# Sequence variants of a minibinder against a pyridoxamine 5'-phosphate oxidase family protein

The surface covered by the binder combined aromatic and aliphatic side chains from the target's helices, a neighbouring stretch of β-sheet, and loops carrying several aspartates. It belonged to a pyridoxamine 5'-phosphate oxidase family protein from Phyllobacteriaceae, and the binder was a helical miniprotein of 85 residues.

Target sequence: MANLATVNRDSGPRNAPVWFIWEEGTLWLLGSSDGSAVKHLERDPRCAVEIVHFDNDAGILLHLGLRGSATIEPMSSDRFKRLLHKYLGPQESWNQWFIDNVAQIDHPDGRMIRL

Starting binder sequence: GLTRRERRRARRALEAFIRAVLRDPGLTTEEQLRVILRLMRRHGVRNRRVIRQVRRLAREAPDPGRFFMTVEAFFLMFIYGFPSN

At the outset, binder helix 4 lay across target Trp19, Leu30, Trp97 and Phe98. Helix 3 ran past target Asn95, and helix 1 offered arginines to target Asp34 and Asp109. However reasonable they look, all the structures and binding effects described here were computed, and none was measured.

## 1. Phe74Val and Phe78Glu

The first mutant combined Phe74Val and Phe78Glu in binder helix 4 and was predicted to be severely damaging. Phe74 had rested against target Trp97 and Phe98, while Phe78 only grazed Trp97. The mutant could not be placed reliably on the target. Losing an aromatic ring and adding a charge beside this hydrophobic patch could both have contributed. The starting design was retained.

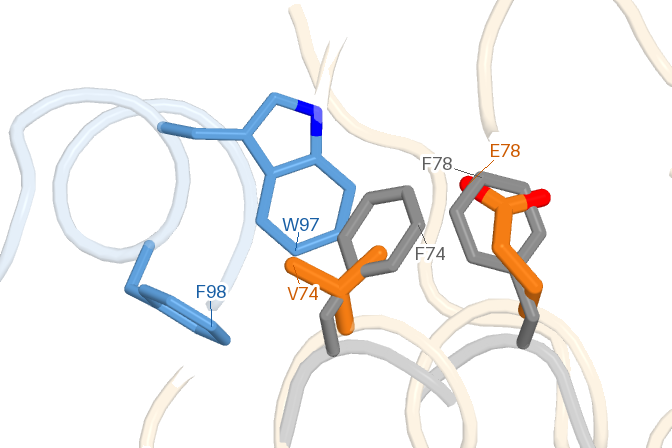
Phe74Val and Phe78Glu laid onto the earlier design's pose, with old side chains in gray, new ones in orange, and target Trp97 and Phe98 in blue. Throughout, dashed lines are the polar contacts of just the one model drawn; the description keeps to bonds found in a majority of the models.

## 2. Glu72Gln

Glu72Gln, also in helix 4, was predicted to stabilize the complex. Like the glutamate, the glutamine lay against target Met1 and Trp19 and hydrogen-bonded to Trp19, so the contacts did not explain the gain. A neutral amide may simply have been easier to bury than a carboxylate. This mutant became the best design so far.

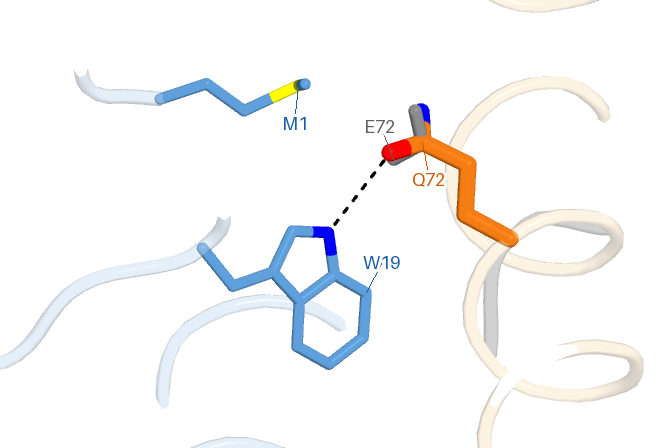
Glu72Gln beside target Met1 and Trp19.

## 3. Arg66Leu and Met77Leu

With Arg66Leu and Met77Leu in helix 4, the binder was inferior by the score, and both were dropped. Arg66 had hydrogen-bonded to target Ser93, including its backbone; leucine offered only a nonpolar contact with target Leu88. Leu77 kept methionine's contacts with target Phe80, Trp97, Phe98 and Ile105 but no longer reached Asn101. Either the missing hydrogen bonds or the shorter, branched residue at 77 could have been responsible.

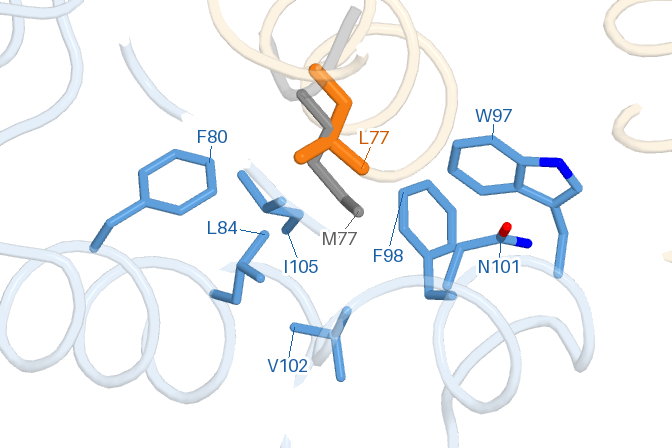
Met77Leu among target residues including Phe80, Trp97, Phe98, Asn101 and Ile105.

## 4. Arg19Tyr and Gln53Glu

Arg19Tyr in helix 1 and Gln53Glu in helix 3 were together predicted to destabilize the complex greatly, and were discarded. Tyrosine removed a positive charge near target Arg14, but traded a hydrogen bond to the backbone of target Asn15 for contact with Pro17. Glu53 stayed against target Trp97, where a negative charge may have suited the indole less than an amide did. Binder Arg66 also lost its bond to the target Ser93 backbone. Neither substitution could be singled out.

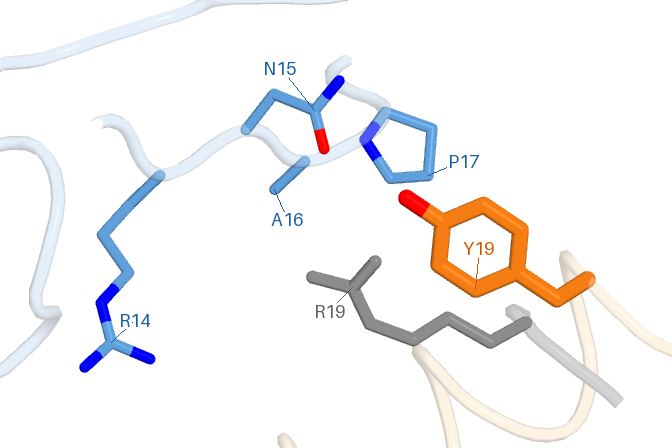
Arg19Tyr alongside target Arg14, Asn15, Ala16 and Pro17.

## 5. Arg11Ser and Leu57Tyr

Pairing Arg11Ser in helix 1 with Leu57Tyr in helix 3 was predicted to be harmful. Arg11 had lain along target Asp34 and Gly35, forming a salt bridge with the aspartate, whereas serine made no lasting contact. Tyr57 kept leucine's contact with target Asn95 and added Phe98. The lost salt bridge was a plausible cause, although the bulkier ring may also have carried a cost. Neither substitution was kept.

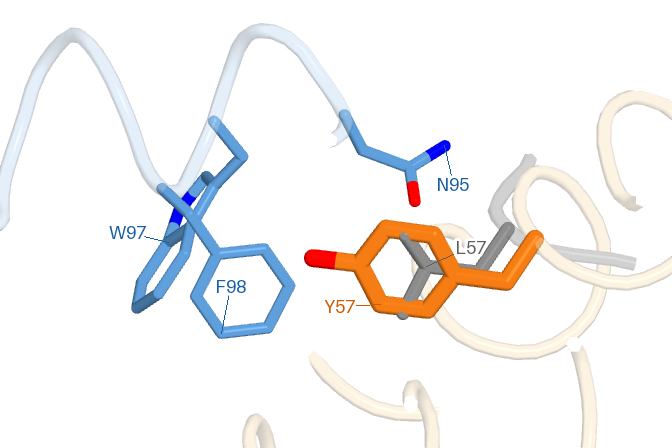
Leu57Tyr near target Asn95, Trp97 and Phe98.

## 6. Gln72Phe and Phe82Leu

The mutant carrying Gln72Phe and Phe82Leu was inferior by the score and was set aside. Phe72 touched target Trp19 and Tyr87, giving up Met1 and the hydrogen bond to Trp19. In the loop after helix 4, Leu82 retained target Trp97 and Gln104 but lost Asn101 and Ile105. Elsewhere, binder Gly81 gained a backbone hydrogen bond with target Asp106, while binder Arg11 lost target Gly35 and binder Arg66 lost the target Ser93 backbone. The losses apparently outweighed the gains.

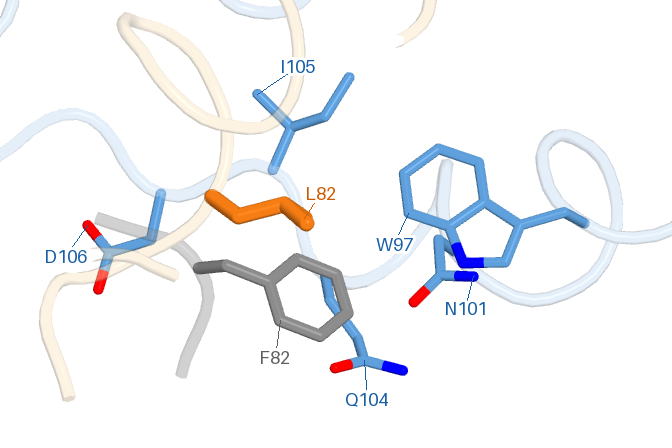
Phe82Leu with target Trp97, Asn101, Gln104, Ile105 and Asp106.

## 7. Leu57Val

On its own, Leu57Val was predicted to be highly damaging, so leucine stayed. It had leaned on target Asn95, and with valine no dependable binding arrangement emerged. That modest contact hardly explained so large an effect. Valine is shorter, β-branched and less comfortable in a helix, and may have disturbed helix 3 itself.

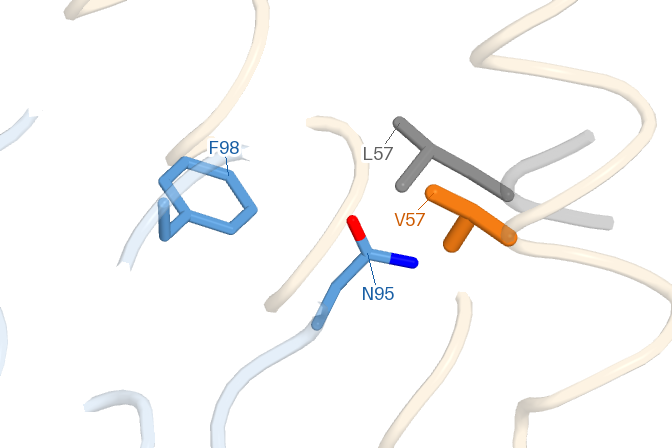
Leu57Val with target Asn95 and Phe98.

## 8. Ile79Leu

Ile79Leu in helix 4 was predicted to be harmless, though it brought no benefit. Isoleucine had only brushed target Asp109, and leucine found no consistent partner. Exchanging similar side chains at the margin of the interface presumably mattered little. The best design so far kept Ile79.

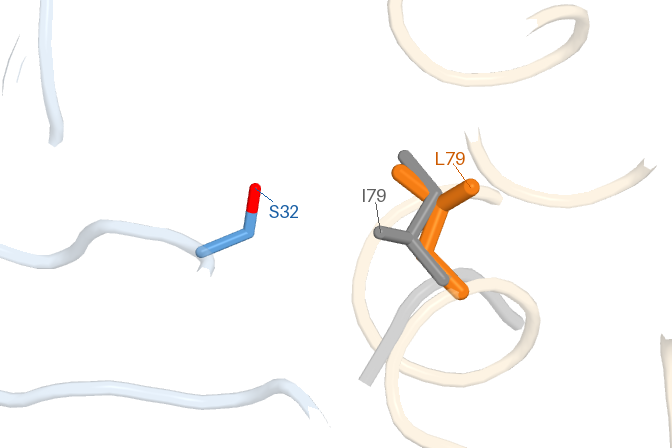
Ile79Leu shown with target Ser32.

## 9. Arg19Asn and Met69Val

Together, Arg19Asn and Met69Val were predicted to be tolerated, leaving the design about level. Asn19 only skimmed target Pro17, having shed both the hydrogen bond to the Asn15 backbone and the charge near Arg14, two changes that may have cancelled. In helix 4, Val69 met target Tyr87 as methionine had. Binder Phe82 slipped off target Ile105. The pair was not adopted.

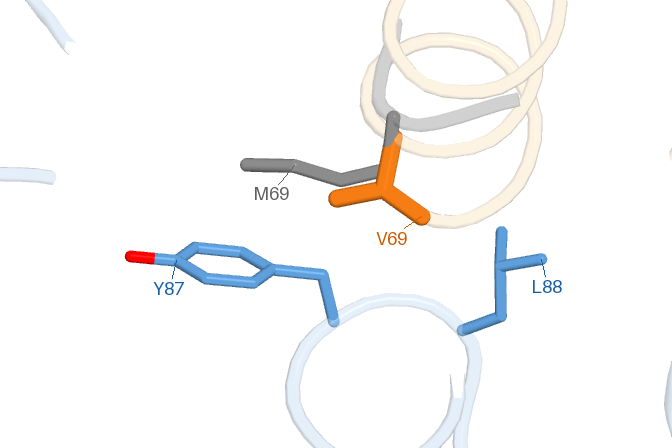
Met69Val next to target Tyr87 and Leu88.

## 10. Arg11Lys and Glu60Lys

Introducing Arg11Lys and Glu60Lys was predicted to destabilize the complex. Although still positive, Lys11 formed no salt bridge with target Asp34 and only grazed Ser32 and Gly35. In helix 3, Lys60 replaced glutamate's hydrogen bond to target Asn95 with a glancing touch. Binder Met77 gained target Leu84 and binder Gly81 bonded to the target Asp106 backbone, while binder Phe82 lost target Ile105. The polar contacts probably depended on side-chain geometry as well as charge, and neither lysine was kept.

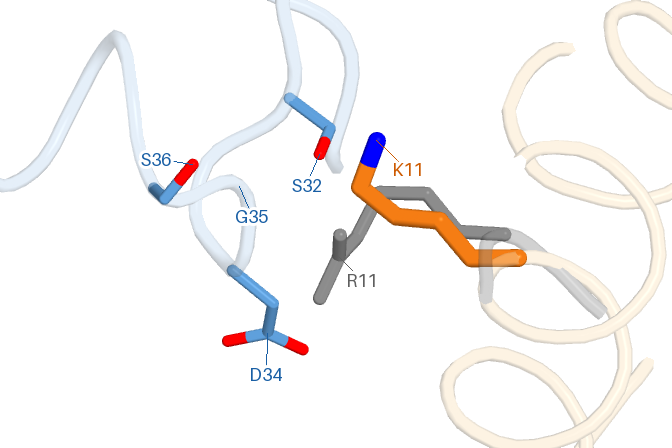
Arg11Lys beside target Ser32, Asp34, Gly35 and Ser36.

## 11. Gln53Arg

The single substitution Gln53Arg was predicted to be neutral and was not carried forward. Arginine lay against target Trp97 just as glutamine had, suggesting room for a longer, positive side chain. Binder Gly81 gained the backbone bond with target Asp106, and binder Phe82 lost touch with target Ile105.

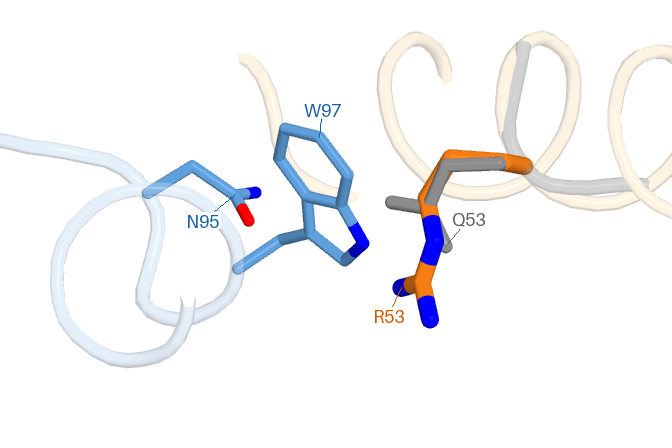
Gln53Arg near target Asn95 and Trp97.

## 12. Met77Gly and Tyr80His

Met77Gly with Tyr80His, both in helix 4, was far inferior by the score and was rejected. Met77 had nestled among target Phe80, Trp97, Phe98, Asn101 and Ile105. Binder Tyr80 had covered target Leu30, Gly31, Ser32 and Gly110 and hydrogen-bonded to the Gly31 backbone. The mutant's position on the target was too uncertain to interpret. Glycine would be expected to empty the pocket and loosen the helix, and histidine lacks tyrosine's reach, but their effects could not be separated.

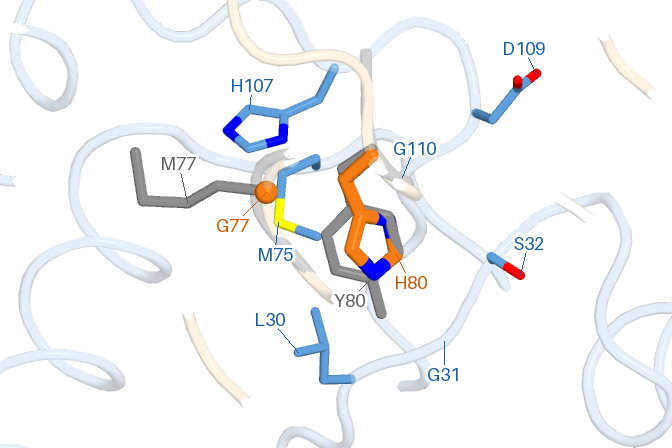
Tyr80His and Met77Gly with target residues including Leu30, Gly31, Ser32 and Gly110.

## 13. Tyr80Arg

Tyr80Arg alone was predicted to be harmful. Arginine settled against target His107, abandoning tyrosine's contacts and its hydrogen bond to the target Gly31 backbone. Binder Arg11 and Phe82 also lost target Gly35 and Ile105, respectively. A flat ring probably suited this glycine-lined surface better than a flexible, charged chain, and the tyrosine remained.

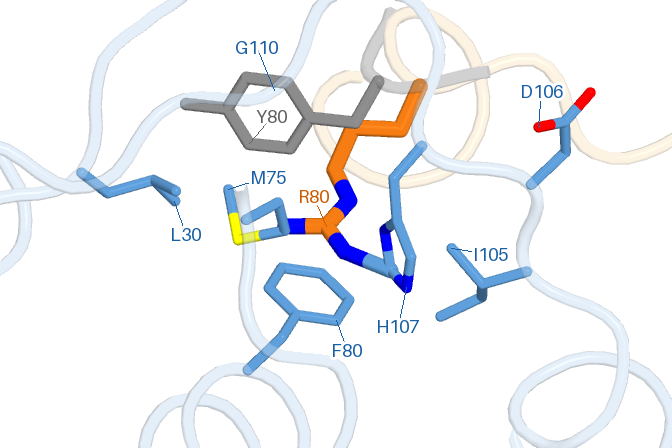
Tyr80Arg among target residues including Leu30, Ile105, His107 and Gly110.

## 14. Leu57Arg

Back in helix 3, Leu57Arg was predicted to destabilize the complex severely and was discarded. Where the leucine had sat against target Asn95, the mutant gave no trustworthy placement. Arginine forms helices readily, so helix preference alone could not account for both this result and that of valine. Leucine's particular nonpolar shape seemed the likelier requirement.

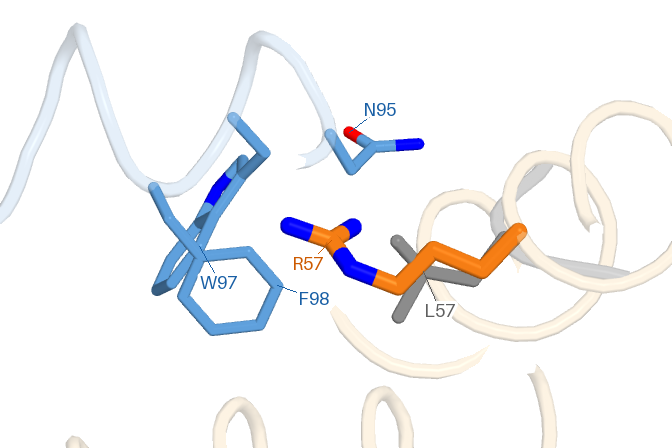
Leu57Arg superimposed on the earlier design's pose, with target Asn95, Trp97 and Phe98.

## 15. Thr70Glu

Thr70Glu in helix 4 was predicted to be advantageous. Glutamate rested on target Phe98, as threonine had, and the differences appeared elsewhere. Binder Leu57 reached target Phe98, binder Met77 reached target Leu84, and binder Gly81 bonded to the target Asp106 backbone, although binder Tyr80 lost its packing against target Leu30 and Gly31. A small reseating of the binder may have produced the gain, which the local contact did not explain. Glu70 joined Gln72 in the best design so far.

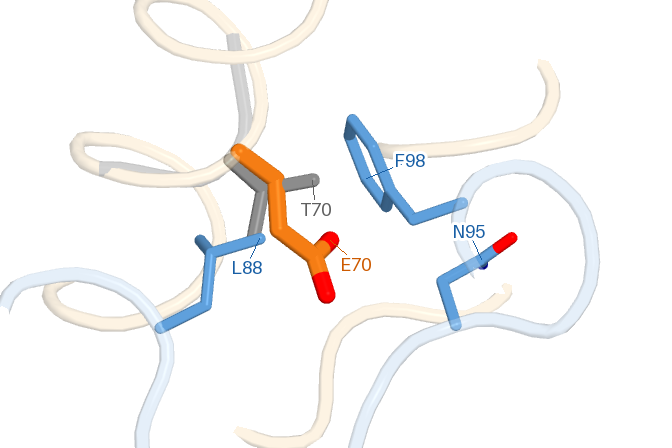
Thr70Glu beside target Leu88, Asn95 and Phe98.

## 16. Arg23Ala and Met69Val

Combining Arg23Ala in helix 1 with Met69Val was predicted to be helpful, and both were kept. Neither residue at 23 engaged the target persistently. Met69 had only skirted target Trp19, Tyr87 and Leu88, whereas valine sat against Tyr87. Binder Arg66 gained contact with target Leu88, and binder Pro83 lost target Asp106. Met69Val had earlier belonged to a neutral pair and was never tested alone, so the gain could not be assigned to either substitution.

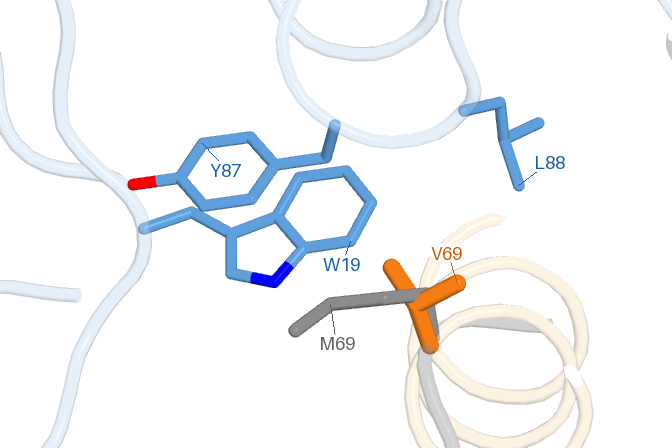
Met69Val with target Trp19, Tyr87 and Leu88.

## The final design and what the target favored

Mutant 16 was the best overall. It carried Arg23Ala, Met69Val, Thr70Glu and Glu72Gln, was far superior to the start by the score, and had a confidently predicted interface.

Final binder sequence: GLTRRERRRARRALEAFIRAVLADPGLTTEEQLRVILRLMRRHGVRNRRVIRQVRRLAREAPDPGRFFVEVQAFFLMFIYGFPSN

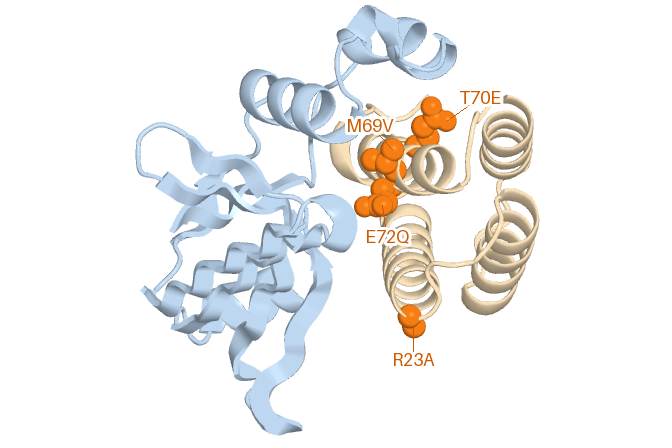
The whole final complex, with the target in pale blue, the binder in pale orange, and side chains that differ from the start as orange spheres.

The predictions favored a hydrophobic core built around binder helix 4: aromatic Phe74 and Phe82 against target Trp97, a long, flexible Met77 in the adjoining pocket, and Tyr80 over target Gly31. Mutants that shrank these residues all fared worse, though each carried two substitutions. Binder position 57 favored leucine, with valine and arginine each predicted to be very damaging.

Around that core, the predictions favored a neutral hydrogen-bonding amide at binder position 72 beside target Trp19, and glutamate over threonine at 70. Paired substitutions suggested keeping binder Arg11, Glu60 and Arg66 for target Asp34, Asn95 and Ser93, respectively. Binder positions 19, 23, 53, 69 and 79 allowed some variation. The changes to avoid, by these predictions, were trimming the core, placing arginine at 57 or 80, removing those polar partners, and combining Tyr19 with Glu53 in the binder.